Side-chain changes in a minibinder against a LytTR family regulator

The binder covers a surface of its target, a LytTR family transcriptional regulator from Bacillota, made up of a largely hydrophobic helix face, an extended segment leading into it, and neighbouring loops. All structures and binding effects described here come from computational prediction, and none from experiment.

Target sequence: MYRRNRMKFTLLQDDDLEVDEIIIKHNANSKTISDLYNYLLNQSKASSSLELYKDDQQFYLSIDDLVFFETDDNVIYAHTIDQAYQTKYKLYELEELLPDSFVRISKSAICNVSYIYSINRNLTSLRLIKFKNTNKEVYVSRMYYPSLKSQLEKRLYNELQKK

Starting sequence of the 75-residue binder: DNLEIEIKLKSGIVLEIYQDDEFITFLFTQNGDVALLIYDKKTKKIIKEESAGENARRAVRIAKGAMEIYLKGLQ

Backbone model:
Amino acid sequence: MYRRNRMKFTLLQDDDLEVDEIIIKHNANSKTISDLYNYLLNQSKASSSLELYKDDQQFYLSIDDLVFFETDDNVIYAHTIDQAYQTKYKLYELEELLPDSFVRISKSAICNVSYIYSINRNLTSLRLIKFKNTNKEVYVSRMYYPSLKSQLEKRLYNELQKK
Amino acid sequence: DNLEIEIKLKSGIVLEIYQDDEFITFLFTQNGDVALLIYDKKTKKIIKEESAGENARRAVRIAKGAMEIYLKGLQ
């Protein structure tokens, strides 16, 4: 179906949702629809893995395997339990890109709260964070600790609701 | 409210856009995460922002990105 002067869209719905589906109930700009679709499609793909680098190699790692990010000599490293990879993103970009389980913990670091094993109770300045299944450690600064604590409490509450 | 656009992806993303004379409403959902934005067409400002789910901040960010794309297409 095509038209030259006035555009009408009819979208045939597939009852089997093995493919993406778009329903347009009003006369909308076709470029806008395409831009929305492509934007959302990119959000689906970007939520599962991150492009990282080590030596001369490029890797695509699952975000679920990332424990924390930390700046070292002006390079930001993404840490798994046993490896470290370079990222092209700045910390503020990572905050926008990553799931809510990743929380800024200092000017130089972001951690995945899902991996936190313990946080030191020393209240003087910096608190040591220990992670599950690794000996790697980072510090949360005094300024960032309230935000981290709030996220930890929110996730604990959600876990109790599931049980 | 009149549904104008509904985009469903097999990844579980659903975006719905509703519009009446005063407001445009953006509703994003994915895997239990929800973001709702209500945009006032007269003031050109978001007047309501609600979210829920384990990744609520991400849901809001995505809904705002979609809102920007839609509003740009109205110009």

Binder residues are identified by position, while names such as L40 always denote target residues. Each trial modifies the incumbent, the best design so far.

Trial 1 combines I to V at position 5 with E to D at position 54, and is expected to leave binding about unchanged. Valine, in the first strand, still packs against target I33. In the loop before the helix, the shorter aspartate loses the glutamate's salt bridges to R155 and K162 and only grazes D100 and N158, which suggests those bridges contribute little. Neither change is kept.

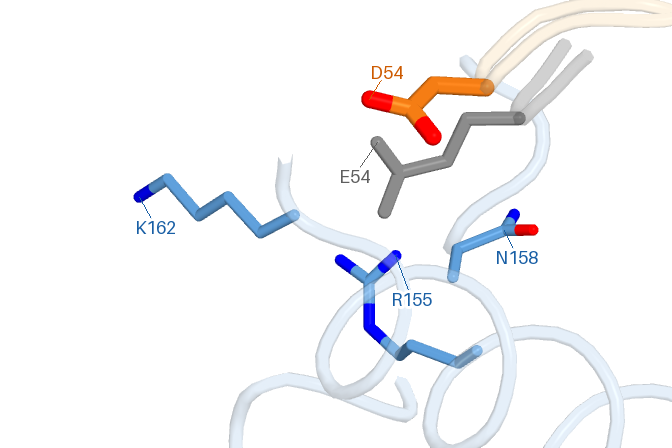
E to D at position 54 near target R155, N158 and K162, with the old side chain in gray, the new in orange and target residues in blue. Each close-up shows one of several predicted models, with close polar atoms joined by dashes; the text follows the consensus of the predictions, so the two can differ.

Trial 2 makes N to D at position 31, and predicted affinity stays near the incumbent's. Neither residue at this loop position makes a lasting target contact, so the added charge apparently has no partner. The starting design stands.

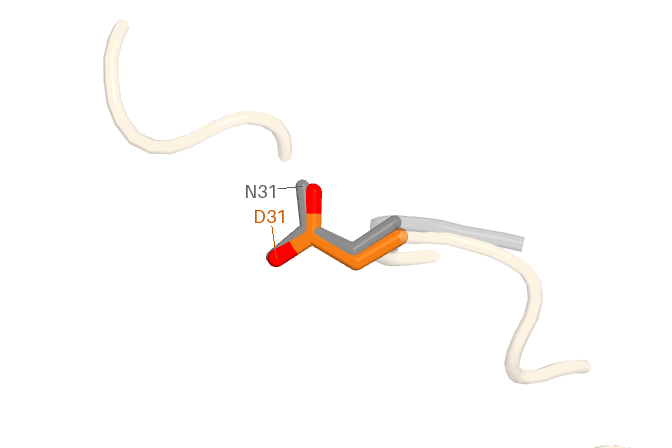
N to D at position 31, with no target residue near enough to draw.

In trial 3, the modelled effect of L to K at position 9 is reduced target engagement. The first-strand leucine rests against target D20, Y37 and L40, whereas the lysine variant has no reliable placement. A charge is probably hard to accommodate on this mostly nonpolar patch, and leucine stays.

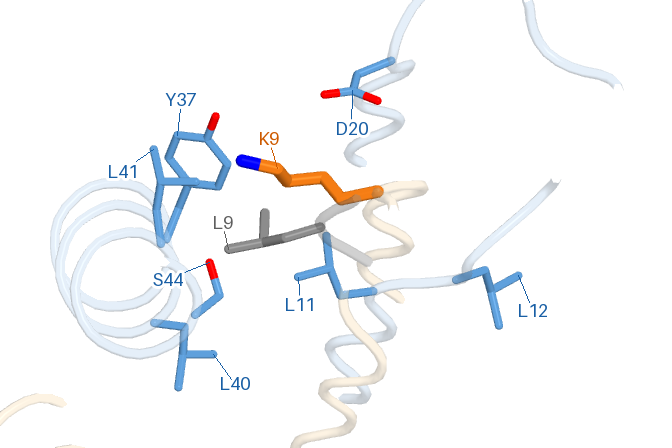
L to K at position 9 among target residues including D20, Y37, L40 and L41.

Trial 4 introduces N to Y at position 55, which is predicted to strengthen binding. The loop asparagine hydrogen-bonds to the backbone of target D100; tyrosine instead packs against A46, L98 and P99. Position 9 now reaches L41, and position 54 gains contact with P99 and a backbone hydrogen bond to D100, although positions 57 and 58 each lose a bond to D100. The ring plausibly buries nonpolar surface that asparagine cannot cover. This design becomes the incumbent.

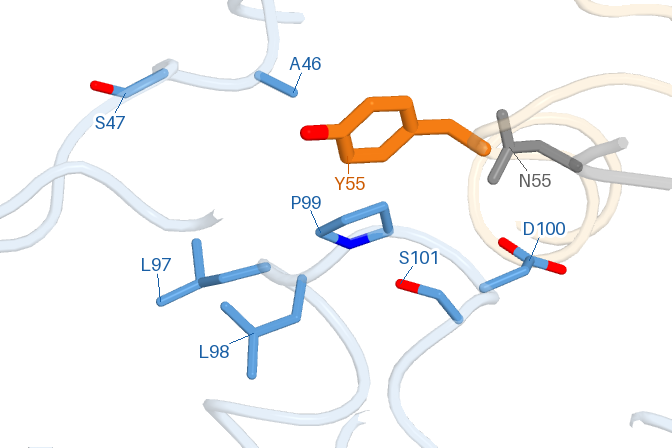
N to Y at position 55 beside target A46, S47 and L97 through S101.

With K to Q at position 8, in trial 5, computed affinity falls below the incumbent's. The lysine's backbone pairs with target E21, while glutamine contacts L11 instead, and the backbone bonds from positions 4 and 6 to K25 and I23 also disappear. Lysine may help align the first strand by favoring the acidic neighbourhood of E21. The change is dropped.

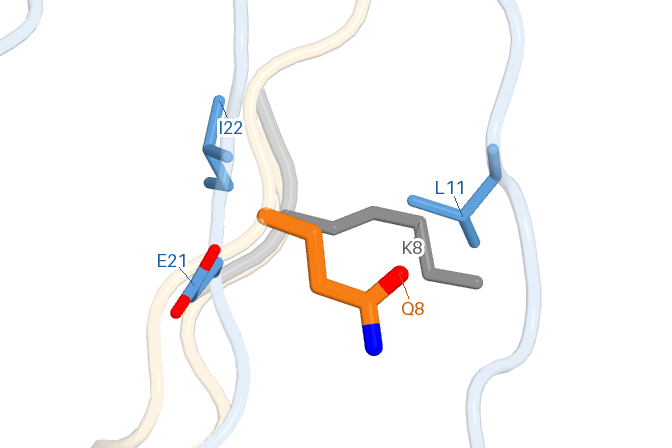
K to Q at position 8 with target L11, E21 and I22.

Trial 6 pairs E to D at position 6 with F to W at position 28, and modelled engagement decreases. Aspartate loses both the backbone bond and the packing with target I23, merely brushing F9. In the third strand, tryptophan gives up most of phenylalanine's contact with L40. Aspartate's poor strand propensity or tryptophan's bulk could be responsible, and both are discarded.

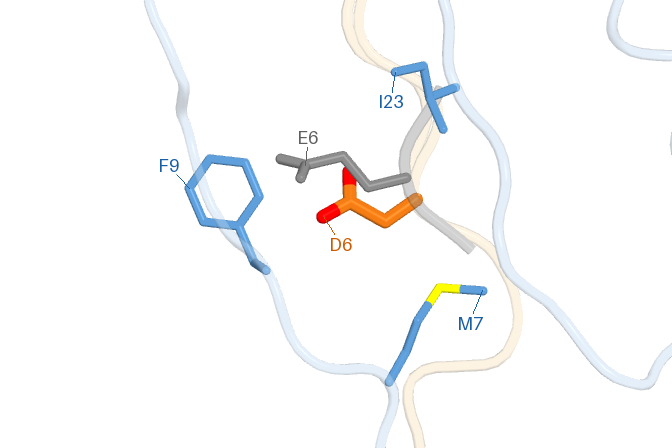
E to D at position 6 with target M7, F9 and I23.

Trial 7 makes L to E at position 15, which is expected to weaken binding greatly. The second-strand leucine packs against target L40, and with glutamate no dependable complex emerges. The likely cost is burying a carboxylate against a hydrocarbon side chain. Leucine is retained.

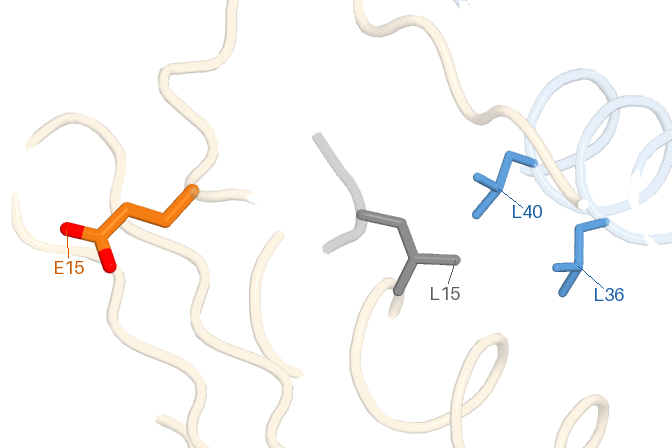
L to E at position 15 near target L36 and L40, with the variant superimposed on the earlier design's pose.

With I to N at position 7, in trial 8, predicted affinity drops far below the incumbent's. Isoleucine sits in the first strand against target I22, L36 and L40, while the asparagine variant cannot be placed with confidence. Even an uncharged polar group seems unsuited to this hydrophobic cluster, and the change is rejected.

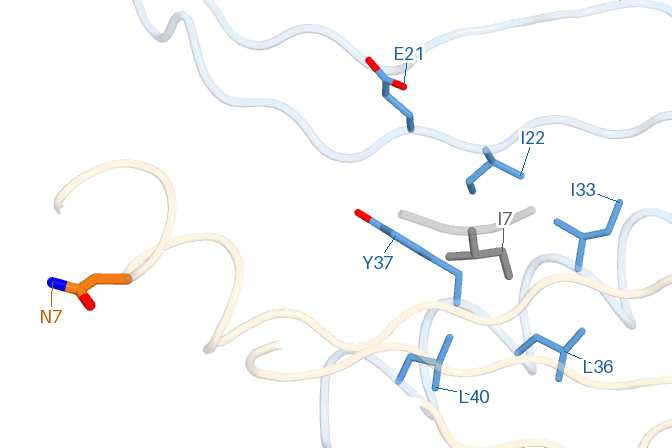
N replacing I at position 7 among target residues including I22, L36, Y37 and L40, with the variant superimposed on the earlier design's pose.

In trial 9, the computed effect of D to S at position 1 is improved engagement. Neither N-terminal residue holds a target contact. The tyrosine at position 55 gains a hydrogen bond to the backbone of target S47, but the contacts do not explain how the terminus would bring this about. Serine is carried forward.

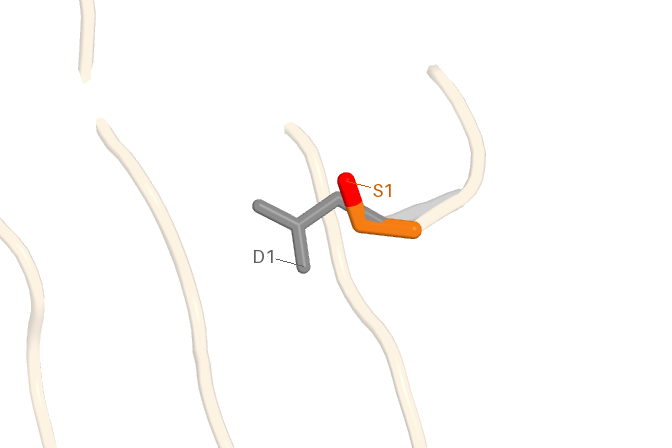
D to S at position 1, with no target residue close enough to show.

Trial 10 repeats N to D at position 31, now predicted to strengthen binding. In this incumbent the asparagine just reaches target K45, and aspartate turns that marginal contact into a salt bridge. The difference from trial 2 suggests that the charge helps only once a partner is within reach. Aspartate joins the incumbent.

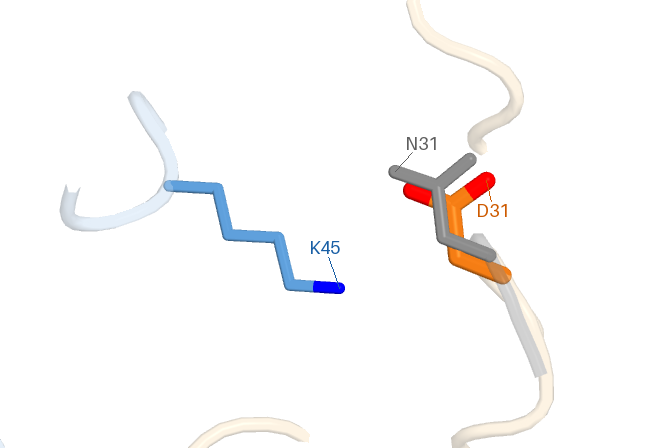
N to D at position 31 beside target K45.

Trial 11 combines I to L at position 5 with I to H at position 17, and modelled affinity diminishes sharply. Beforehand, position 5 packs against target H26 and A28, and position 17, in the second strand, lightly touches L36; afterwards the binding mode is unresolved. Losing β-branched strand residues or placing polar histidine near L36 could each matter, and the trial cannot separate them. Neither is kept.

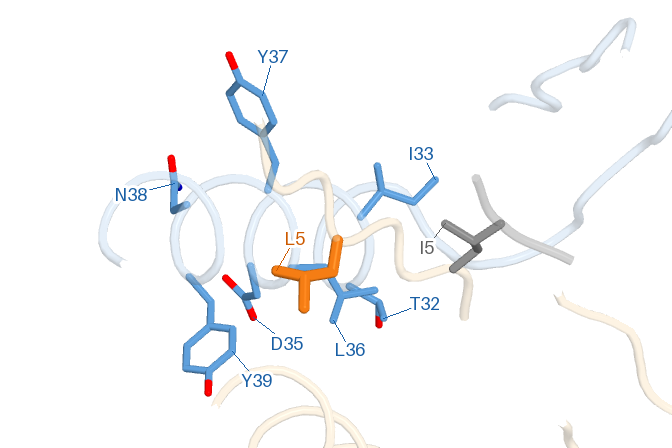
I to L at position 5 near target T32, I33 and D35 through Y39, with the variant superimposed on the earlier design's pose.

In trial 12, R to E at position 61 greatly reduces predicted engagement. The helix arginine lies against target E96, whereas glutamate only grazes Y39. The binder shifts, gaining contacts with S44 and L40 but losing those from position 9 to L41, 54 to D100 and 55 to L98. Repulsion from E96 is a plausible cause, and arginine remains.

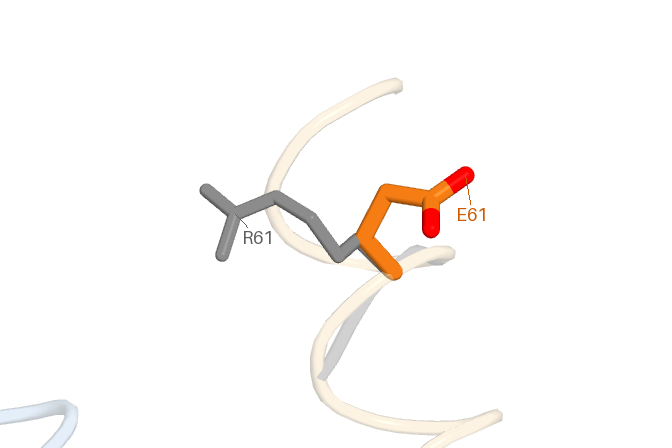
R to E at position 61, with the old binder superimposed on the new pose and no target residue near enough to draw.

Trial 13 makes R to Q at position 58, which is expected to weaken binding. This helix arginine hydrogen-bonds to the backbone of target Q43 and packs against K45. Glutamine has only glancing contacts with S44, A46 and E96, perhaps because it is too short to make the same bond. The incumbent is unchanged.

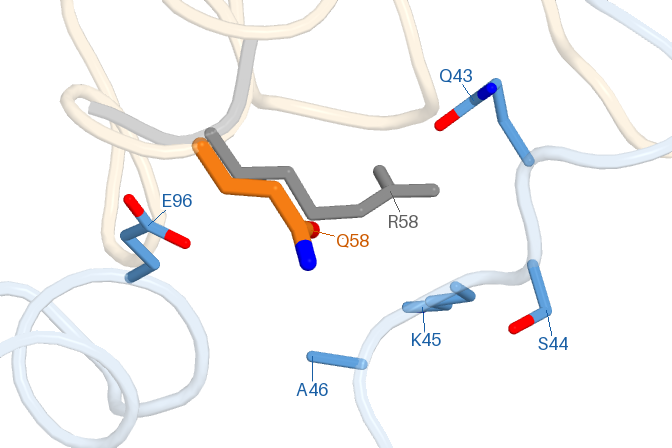
R to Q at position 58 with target Q43 through A46 and E96.

Trial 14 pairs E to K at position 54 with A to G at position 56, and computed affinity rises above the incumbent's. Lysine preserves the contacts with target P99 and D100 and adds a salt bridge to D64. Glycine, at the start of the helix, keeps alanine's backbone bond to D100. Position 28 also packs against L40, and position 58 against A46. The new charge pair is an appealing explanation, but neither change is tested alone. Both are carried forward.

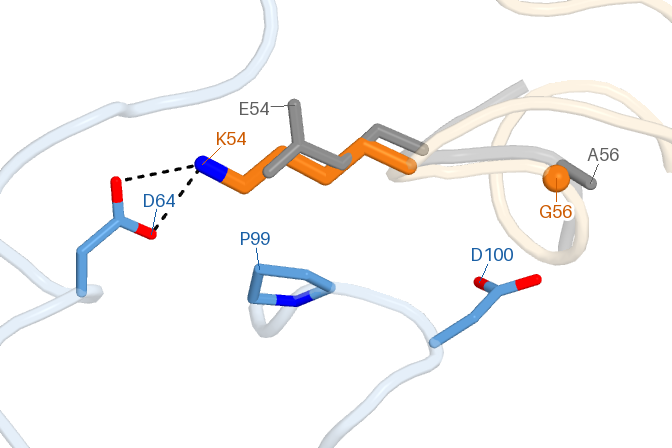
E to K at position 54 and A to G at position 56 with target D64, P99 and D100.

In trial 15, I to W at position 17 strongly reduces modelled engagement. Isoleucine scarcely meets target L36, while tryptophan packs against both I33 and L36. However, position 7 loses Y37, and position 57 trades a bond to the D100 backbone for a salt bridge with that residue. The large ring may disturb the surrounding fit despite adding contact, and it is not kept.

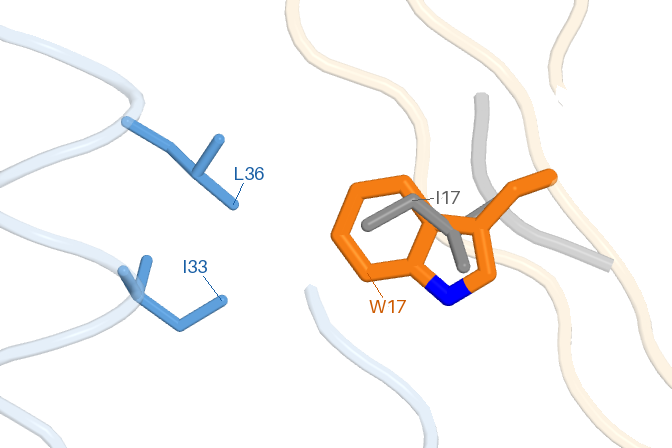
I to W at position 17 with target I33 and L36.

Trial 16 makes E to R at position 68, which is predicted to leave binding about the same. Neither residue at this helix position engages the target steadily, which probably explains why reversing the charge matters so little. Glutamate stays.

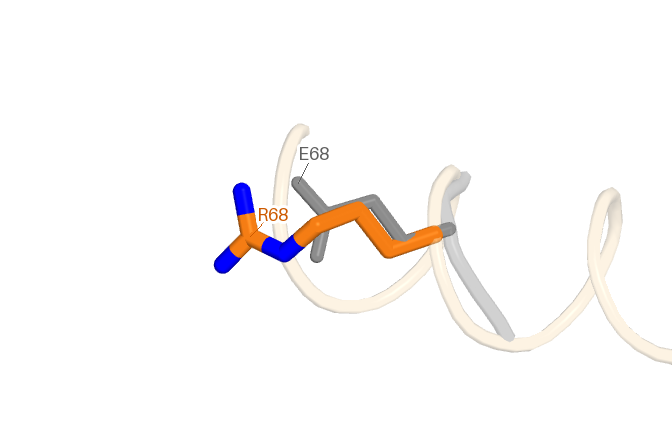
E to R at position 68, with no target residue close enough to show.

The best design overall comes from trial 14 and is predicted to bind far better than the start, with a confidently modelled interface. It carries D to S at position 1, N to D at 31, E to K at 54, N to Y at 55 and A to G at 56.

Final sequence: SNLEIEIKLKSGIVLEIYQDDEFITFLFTQDGDVALLIYDKKTKKIIKEESAGKYGRRAVRIAKGAMEIYLKGLQ

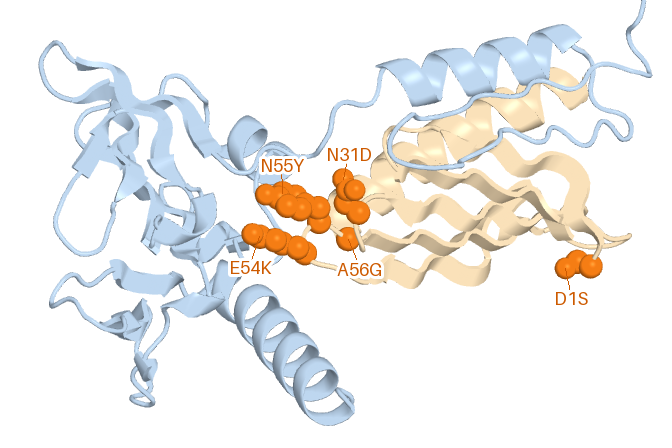
The final complex, with the target in pale blue, the binder in pale orange and side chains that differ from the start as orange spheres.

The predictions favor a nonpolar strand surface against target L36, Y37, L40 and L41, with isoleucine at position 7 and leucines at 9 and 15, accompanied by isoleucine at 13 and phenylalanine at 28. Helix positions 62, 66 and 69 cover Y39 with nonpolar side chains, though these are never varied. At the target's loops, the models favor tyrosine at 55 against A46, L98 and P99, arginines at 58 and 61, and aspartate at 31 when K45 is within reach. Lysine at 54 near D64 is favored together with glycine at 56, and the backbone at 54, 56 and 57 hydrogen-bonds to D100. The predictions argue against polar or charged replacements in the hydrophobic patch, an acid at 61 near E96, tryptophan at 17, and glutamine at 8 or 58.